# Minibinder variants against a YkgJ family protein

The target was a YkgJ family cysteine cluster protein from Bacteroidota.

Target sequence: MPKDPSFNKLFQRIRAKKPKDLDMQFSKAHEEVFKQVECLSCGNCCKTTSPMWNETDIQRVAKHLKMKVADFLDAYLVKDADGDWVYPASPCPFLLEDNACDIYEQRPKACREYPHTDRKNMLGILKLTQTNTLICPAVSQIMEKLERIYH

Starting binder: SEDELRERRLEARERFYRMMLKFAPESIRVLIRRIRKLIRRLREAEDPEERRRIIKVIRLVIRRLISVIRTYRQTQRELAENRRELAEVLARLS

The predicted pose of the binder on its target:
């Protein structure tokens, strides 16, 4: 386990060097780690993060819950400073006691893609990724693999 | 060693629990503000169907508030247990 759980020095090196293979190395580490990690039993992101809900997510989930969109927004979401719809509290209202998601099949795009470690342009989301090292064990393991690559 | 790995796991869990406890007061304040706003809307609403919808939304937000408070209390308990376990592991490593 690394001495610095947020990997500050590694993230600084990545920002400075801007490796051309960064996206590929993230994607490779992502695939290796997620073969071993059980995200459905963990629940850490649902307990702490607030994903963005796009309009399609809102309409899909409101329909699934048999709610009018206006009522769904009043019950669950606010616009944040950037104008994005987010749940304004934690834990997520759809987190069940066994750490499963009550709306798993309809969950927002952001939840489907969390922790966003296999995307293009990983340089553009390093701050988010660093925050996620403190939340998601999979991200911590991914960064351990990258630390061996980017000395 | 097994104790060194357990120490690191317990330290990570402590940081996670402390993050959860940091967020809980603002979550409670936000949900209370939402409930107050919904109650004001209910007082102003004349249409019976609109009133029923507002009451249903208020119930949902109250359930979320109760859940946040329960999670906060449970997280306090889990943090205390985690600290006891960490103290035991550190004693074995010393």
């Amino acid at each position: 386990m690394p001495k610095d759980p947020s990997f500050n020095k590694l993230f600084q090196r990545i920002r400075a060097k801007k490796p051309k293979d960064l996206d590929m190395q993230f994607s490779k580490a992502h695939e290796e780690v997620f073969k071993q990690v059980e995200c459905l039993s963990c629940g850490n992101c649902c307990k702490t993060t607030s994903p963005m809900w796009n309009e399609t997510d809102i309409q899909r989930v409101a329909k699934h819950l048999k709610m009018k969109v206006a009522d769904f927004l009043d019950a669950y979401l606010v616009k944040d400073a950037d104008g994005d719809w987010v749940y304004p509290a934690s834990p997520c209202p759809f987190l069940l006691e066994d750490n499963a998601c009550d709306i798993y099949e309809q969950r927002p795009k952001a939840c489907r893609e969390y922790p966003h470690t296999d995307r293009k342009n990983m340089l553009g989301i390093l701050k988010l990724t660093q925050t996620n090292t403190l939340i998601c064990p999979a991200v911590s393991q991914i960064m351990e693999k990258l630390e061996r690559i980017y000395h | 060693s097994e104790d060194e790995l357990r120490e690191r796991r317990l330290e990570a869990r402590e940081r996670f629990y402390r993050m959860m406890l940091k967020f809980a007061p603002e979550s409670i304040r936000v949900l209370i503000r939402r409930i107050r706003k919904l109650i004001r809307r209910l007082r102003e609403a004349e249409d019976p169907e609109e009133r029923r919808r507002i009451i249903k939304v208020i119930r949902l937000v109250i359930r979320r508030l109760i859940s946040v408070i329960r999670t906060y209390r449970q997280t306090q308990r889990e943090l205390a247990e985690n600290r006891r376990e960490l103290a035991e592991v550190l004693a074995r490593l010393s």

All structures and binding effects described here were computed, not measured.

## Arginine 8 to leucine, arginine 41 to glutamate

This mutant was predicted to bind more weakly than the starting binder, which remained the current lead. Arg8 had rested against target Met1, and Arg41 had formed a salt bridge with target Asp74. Glutamate might repel that aspartate, but the mutant could not be placed reliably on the target.

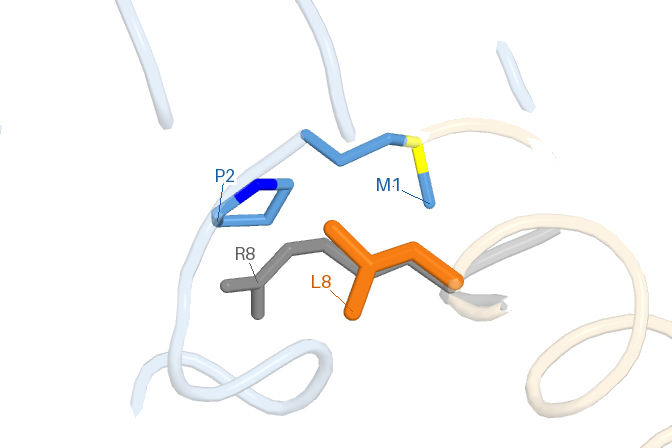
Arginine 8 to leucine is shown near target Met1 and Pro2, with the old side chain gray, the new orange and target residues blue. In every panel, a dashed line is a polar contact in that particular model; a bond that most other predictions lack is treated as absent in the text.

## Alanine 12 to arginine, phenylalanine 23 to glutamine

Predicted binding tightened, making this mutant the current lead. On the binder's first helix, Ala12 had lacked a steady partner, whereas Arg12 formed a salt bridge with target Glu144, hydrogen-bonded to the Pro5 backbone and lay against Phe7 and Ser140. Binder position 23 traded packing against target Thr48 for a hydrogen bond to Ser90. Either replacement could have contributed.

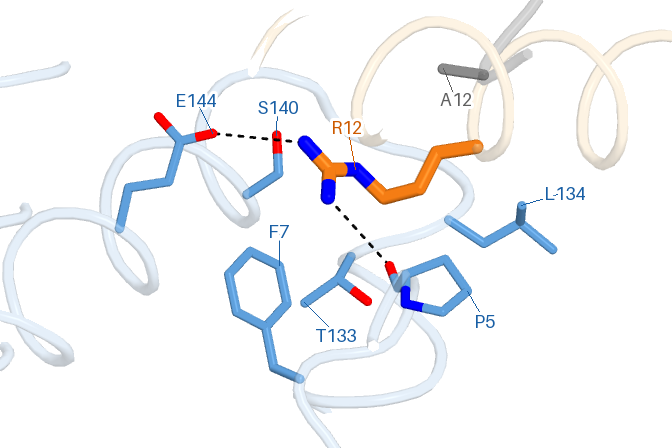
Alanine 12 to arginine appears among target Pro5, Phe7, Ser140 and Glu144.

## Serine 27 to proline, serine 67 to aspartate

These replacements weakened predicted binding. Ser27 had hydrogen-bonded to target Tyr87 and the Pro91 backbone, and Ser67 to the target's Leu95 backbone. The proline merely leaned on target Ala89, while the aspartate grazed Pro91. Proline lacks both a hydroxyl and a backbone hydrogen to donate, and may also have strained the helix.

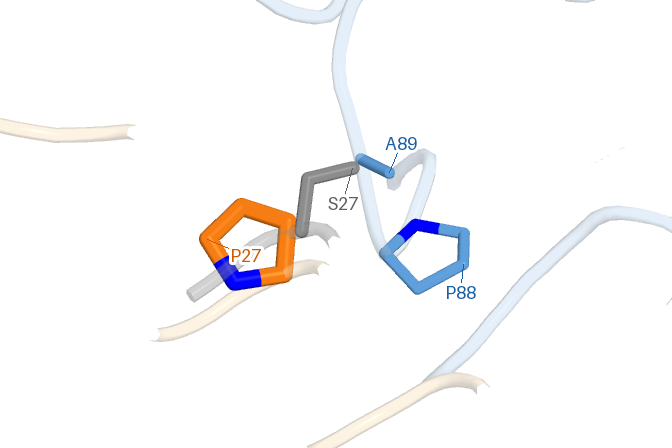
Serine 27 to proline is shown by target Pro88 and Ala89, with the old binder overlaid on the new pose.

## Phenylalanine 16 to tryptophan, methionine 20 to leucine

The mutant was predicted to bind more weakly than the current lead. Phe16 had nestled among target Asn44, Lys47, Thr48, Leu134 and Ile135. Tryptophan reached Pro137 and hydrogen-bonded to the Leu134 backbone, but left Lys47 and Thr48. Binder Leu20 kept only target Lys47, losing Thr48 and Pro91, so the pair probably fitted this surface less well.

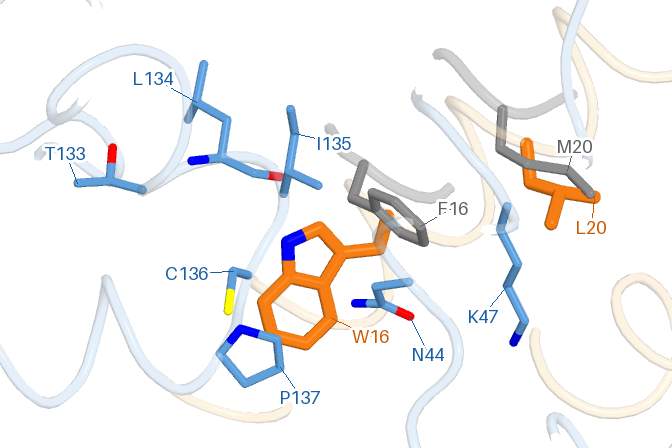
Phenylalanine 16 to tryptophan and methionine 20 to leucine appear with target Asn44, Lys47, Leu134 and Pro137.

## Phenylalanine 16 to tryptophan, valine 30 to tyrosine

Modelled binding was far weaker. This time Trp16 kept most of phenylalanine's neighbours and hydrogen-bonded to target Thr48. Tyr30 touched target Val78 and Pro88, where valine had touched Tyr87 and Pro88, and binder Val57 lost target Asp71. The added bulk may have shifted the binder, though the contacts hardly explain so large a loss.

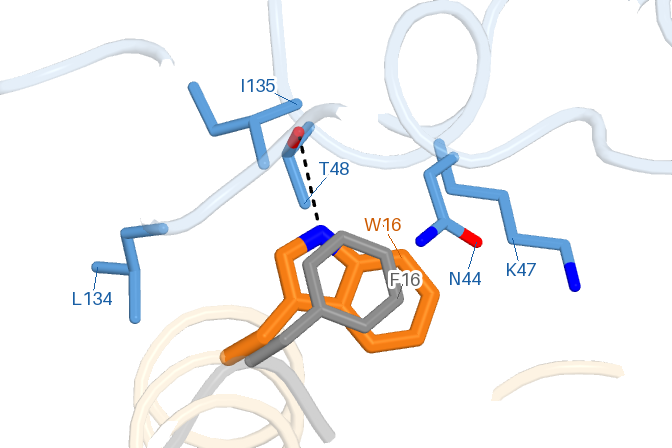
Phenylalanine 16 to tryptophan is drawn beside target Asn44, Lys47, Thr48 and Ile135.

## Glutamine 23 to phenylalanine, lysine 37 to asparagine

Weaker binding was predicted for this pair. Restoring Phe23 removed the hydrogen bond to target Ser90, and the shorter, neutral Asn37 lost lysine's salt bridge with target Asp74. Binder Arg53 also lost its bridge to target Asp71. These polar losses plausibly added up.

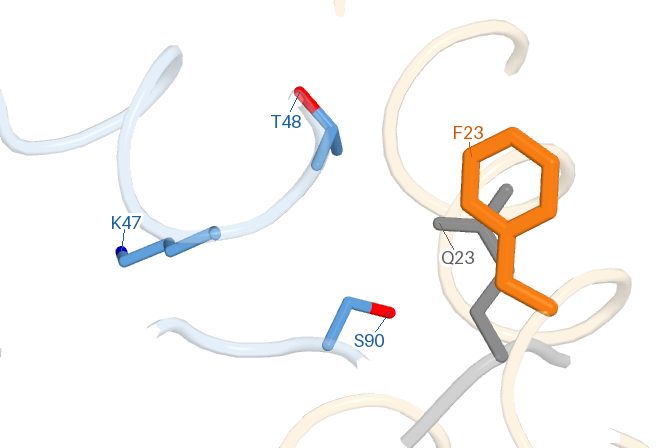
Glutamine 23 to phenylalanine appears near target Lys47, Thr48 and Ser90.

## Phenylalanine 16 to methionine, valine 61 to tyrosine

This mutant was predicted to bind far more weakly. It gave up the ring lying between target Thr48 and Ile135, and enlarged a second-helix valine that had met target Tyr76. Crowding by the new tyrosine is possible, but no dependable structure of the complex emerged to show it.

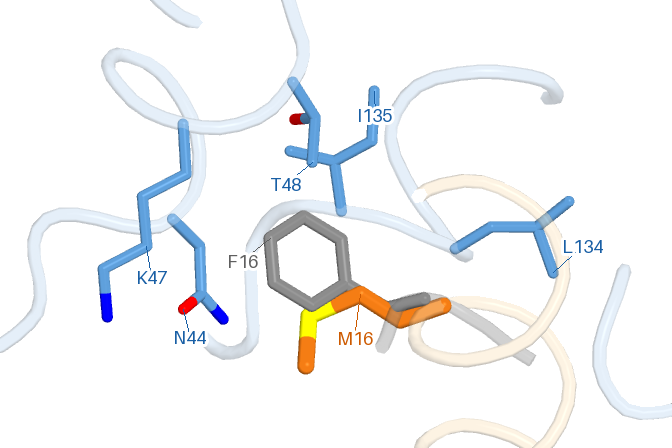
Phenylalanine 16 to methionine is shown with target Asn44, Thr48 and Ile135.

## Glutamate 11 to tryptophan, arginine 15 to isoleucine

Much tighter predicted binding made this the current lead. Glu11 had only brushed target Lys3, and Arg15 had hydrogen-bonded to target Ser6. Both new side chains settled against target Pro5, with isoleucine also reaching Met1 and Leu134. Covering this nonpolar patch with hydrophobic groups probably explains the pair's advantage.

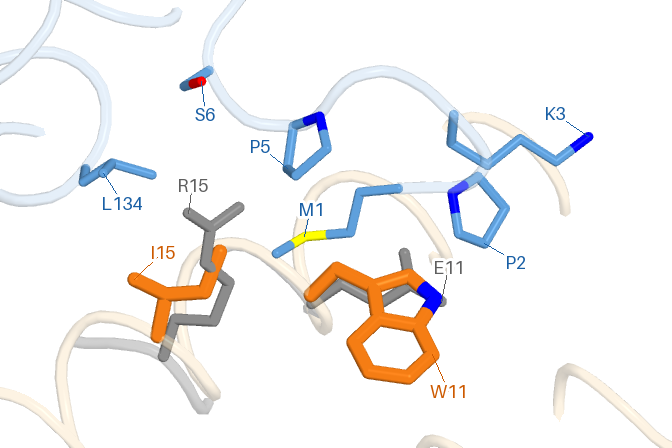
Glutamate 11 to tryptophan and arginine 15 to isoleucine appear by target Met1, Pro5 and Leu134.

## Phenylalanine 16 to histidine, arginine 64 to tryptophan

The mutant was predicted to bind more tightly and became the current lead. Arg64 had touched target Pro93 and hydrogen-bonded to the Ala89 backbone. Tryptophan spread across target Tyr76, Tyr87, Pro88, Ala89 and Pro93, a surface suited to a broad ring, and hydrogen-bonded to the Pro91 backbone. Binder His16 lost target Lys47 but added a hydrogen bond to Thr48. Neither replacement was tested alone.

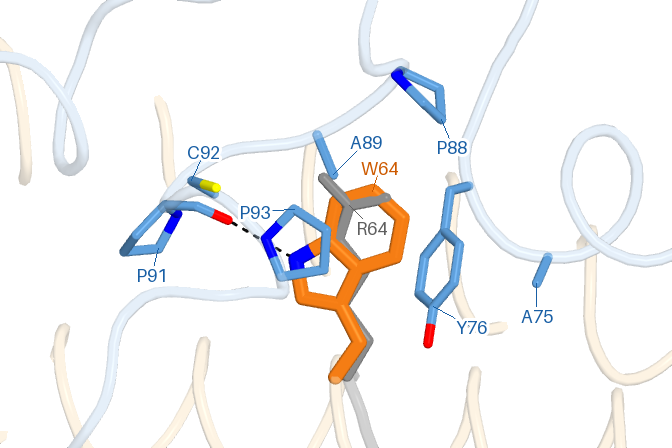
Arginine 64 to tryptophan is drawn among target Tyr76, Pro88, Ala89, Pro91 and Pro93.

## Histidine 16 to glutamine, glutamine 23 to lysine

Computed binding weakened. Gln16 hydrogen-bonded to target Asn44 and the Leu134 backbone but abandoned Thr48 and Ile135. Binder Lys23 kept a hydrogen bond to the target's Thr48 backbone, while losing the packing there and the bond to Ser90. A looser hold around Thr48 may have been responsible.

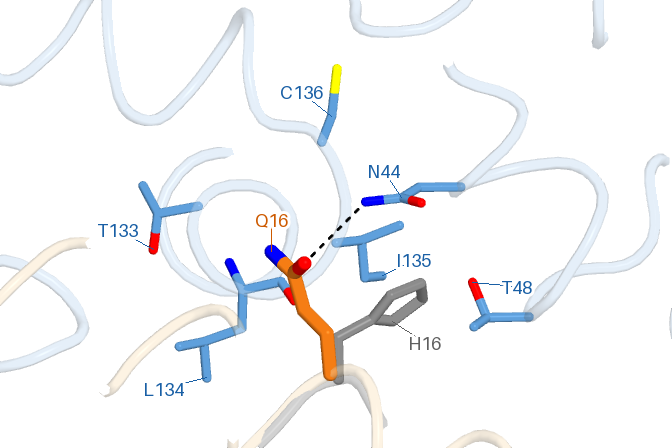
Histidine 16 to glutamine appears with target Asn44, Thr48 and Leu134.

## Arginine 9 to methionine, leucine 31 to phenylalanine

This pair was predicted to bind much more weakly. Met9 found no stable partner, whereas arginine had formed a salt bridge with target Glu144. Phe31 met target Ala89 as leucine had, but binder Trp64 lost that same alanine. The missing charge, crowding by the ring, or both could account for the drop.

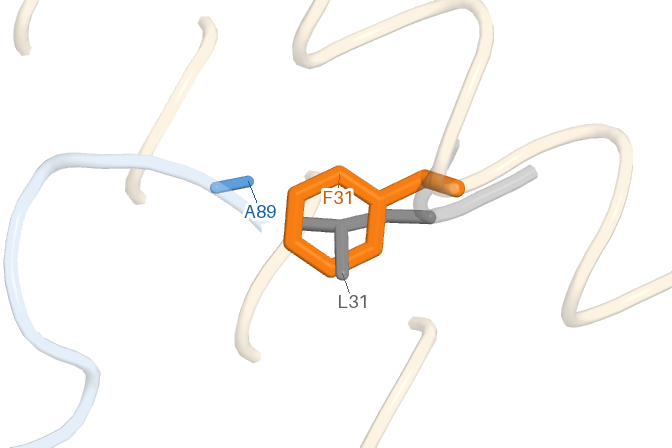
Leucine 31 to phenylalanine is shown beside target Ala89.

## Glutamate 4 to tyrosine, arginine 70 to asparagine

Predicted binding hardly changed, so the current lead stayed. Tyr4 replaced a salt bridge to target Lys3 with packing, and Asn70 lost arginine's bridge to target Glu97. Those bridges may have been worth little, or the new packing may have compensated.

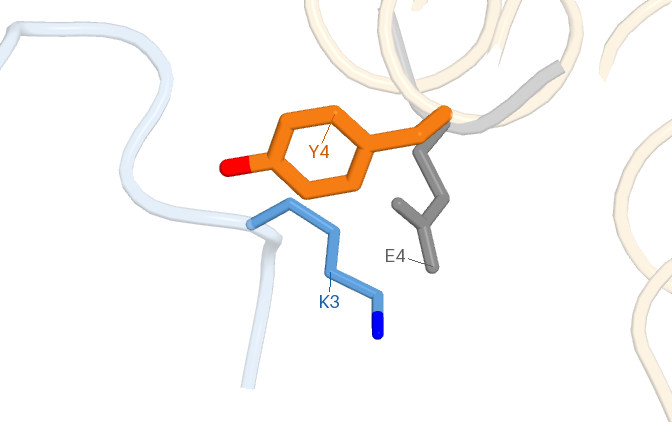
Glutamate 4 to tyrosine appears next to target Lys3.

## Tryptophan 11 to leucine, threonine 71 to phenylalanine

The mutant was expected to bind about as tightly as the current lead and was not kept. Leu11 lost target Pro2 but still covered Pro5, suggesting that a smaller hydrophobic group could serve there. Phe71, like threonine, rested on target Pro91 and gained no partners from its extra size.

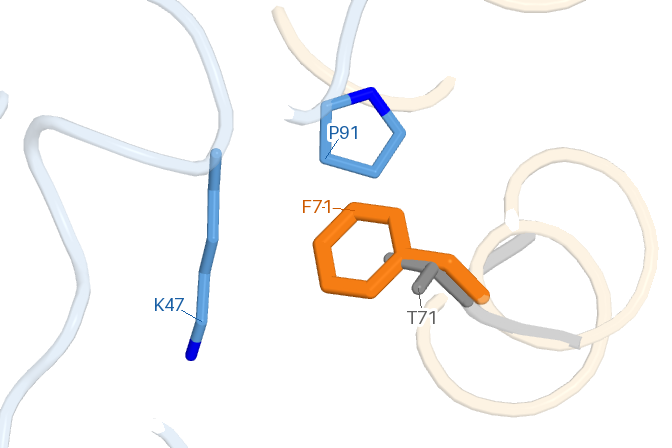
Threonine 71 to phenylalanine is drawn with target Lys47 and Pro91.

## Glutamate 4 to valine, histidine 16 to methionine

Modelled binding was essentially unchanged, and neither replacement was retained. Val4 lost the bridge to target Lys3, while Met16 kept target Asn44 and Ile135 but lost Thr48. Tolerance of methionine here hints that binder Tyr61 caused the earlier large loss, although the surrounding sequence differed.

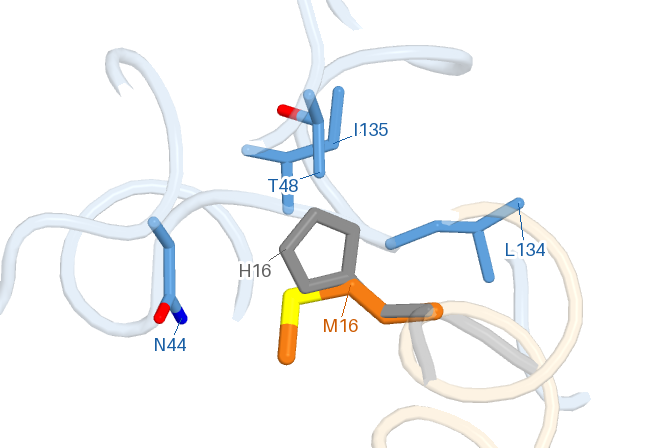
Histidine 16 to methionine appears among target Asn44, Thr48 and Ile135.

## Glutamate 4 to aspartate, arginine 53 to lysine

These charge-preserving replacements left predicted binding about level and were set aside. Asp4 maintained the salt bridge with target Lys3. Lys53 only skimmed target Lys68 and Asp71, so losing arginine's attraction to the aspartate may have been offset by less repulsion from the target's lysine.

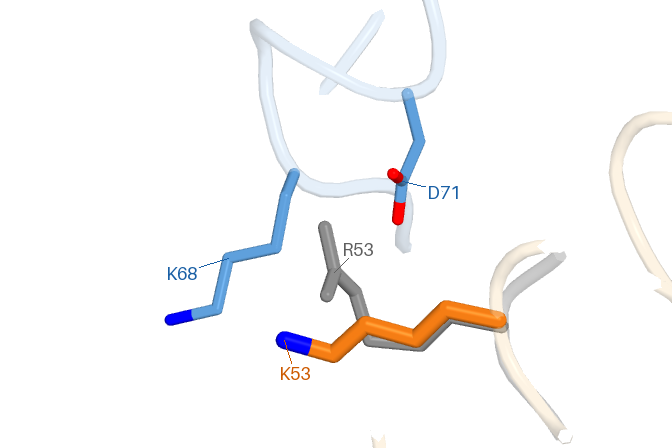
Arginine 53 to lysine is shown near target Lys68 and Asp71.

## Methionine 20 to glutamate, arginine 41 to lysine

No clear change in binding was predicted, and the current lead stood. Glu20 lay against target Lys47 and Thr48 just as methionine had, while Lys41 preserved the salt bridge with target Asp74. Both apparently did their predecessors' jobs.

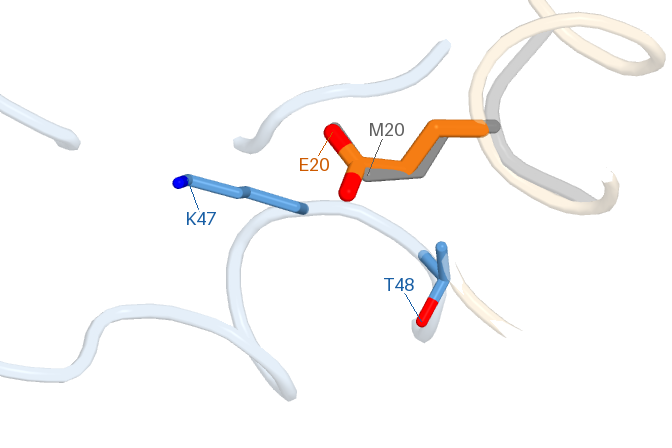
Methionine 20 to glutamate appears beside target Lys47 and Thr48.

## Arginine 34 to methionine, lysine 56 to serine

Computed binding stayed about the same, and the pair was not adopted. Arg34 had hydrogen-bonded to the target backbone at Leu73, Asp74 and Leu77. Methionine instead leaned on Pro88, perhaps an even trade. Binder Ser56 gave up only faint contacts with target Leu65, Lys66 and Met67.

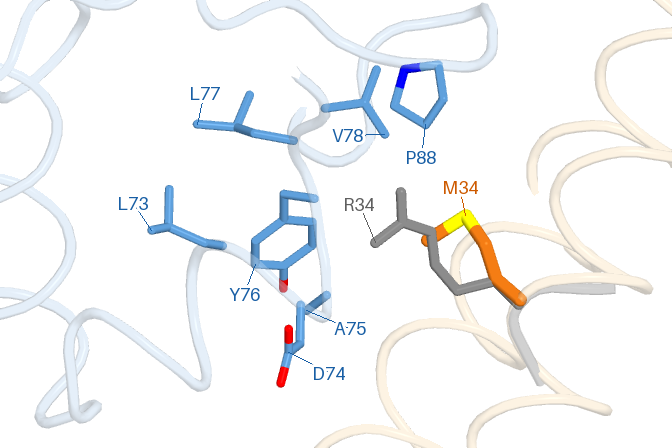
Arginine 34 to methionine is drawn with target Leu73, Asp74, Leu77 and Pro88.

## Arginine 12 to glutamine, valine 30 to isoleucine

This mutant roughly matched the current lead in predicted binding and did not replace it. Gln12 lost the target's Phe7 and Glu144 but hydrogen-bonded to Ser140 and still held the Pro5 backbone, suggesting that arginine's charge was dispensable. Ile30 sat on target Pro88 as valine had.

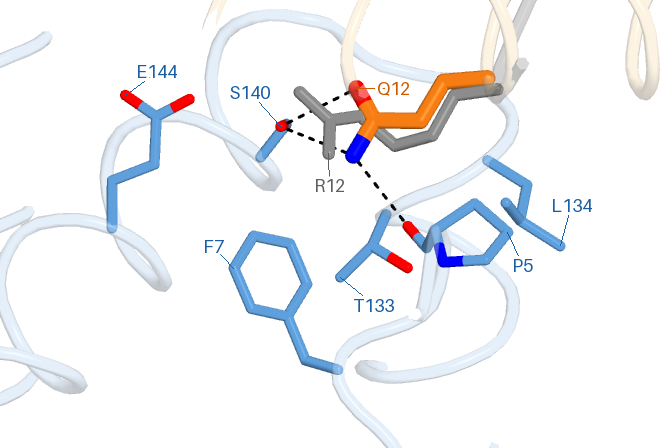
Arginine 12 to glutamine appears among target Pro5, Phe7, Ser140 and Glu144.

## The best design and what the target wants

The best design carried Trp11, Arg12, Ile15, His16, Gln23 and Trp64, and was predicted to bind far more tightly than the starting binder.

Final sequence: SEDELRERRLWRREIHYRMMLKQAPESIRVLIRRIRKLIRRLREAEDPEERRRIIKVIRLVIRWLISVIRTYRQTQRELAENRRELAEVLARLS

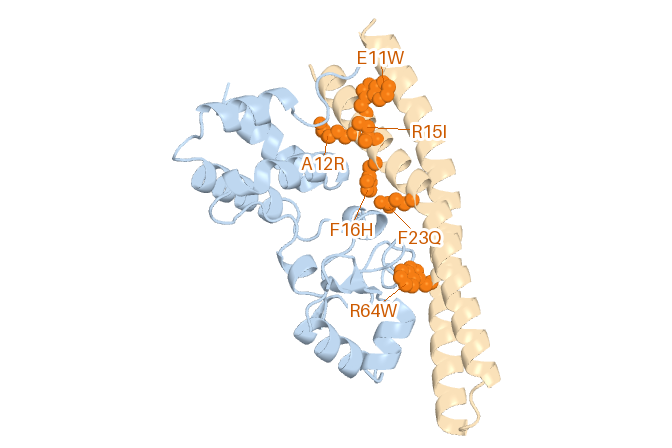
The whole complex shows the target in pale blue and the binder in pale orange, with side chains that differ from the start as orange spheres.

On the binder's first helix, the predictions favored hydrophobic side chains at 11 and 15 over target Pro5, a hydrogen-bond donor at 12 for that proline's backbone, and glutamine at 23 by target Thr48 and Ser90. Position 16 accommodated phenylalanine, histidine or methionine. On the second helix, they favored tryptophan at 64 against the target's tyrosines and prolines. The best design also kept positive charges at 9 and 41, facing target Glu144 and Asp74, while binder position 4 tolerated varied chemistry.

Weaker predicted binding accompanied aromatic rings at binder positions 30, 31 and 61, tryptophan or glutamine at 16, proline at 27, and loss of positive charge at 8, 9, 37 or 41. Because replacements came in pairs, each of these is a choice to avoid provisionally.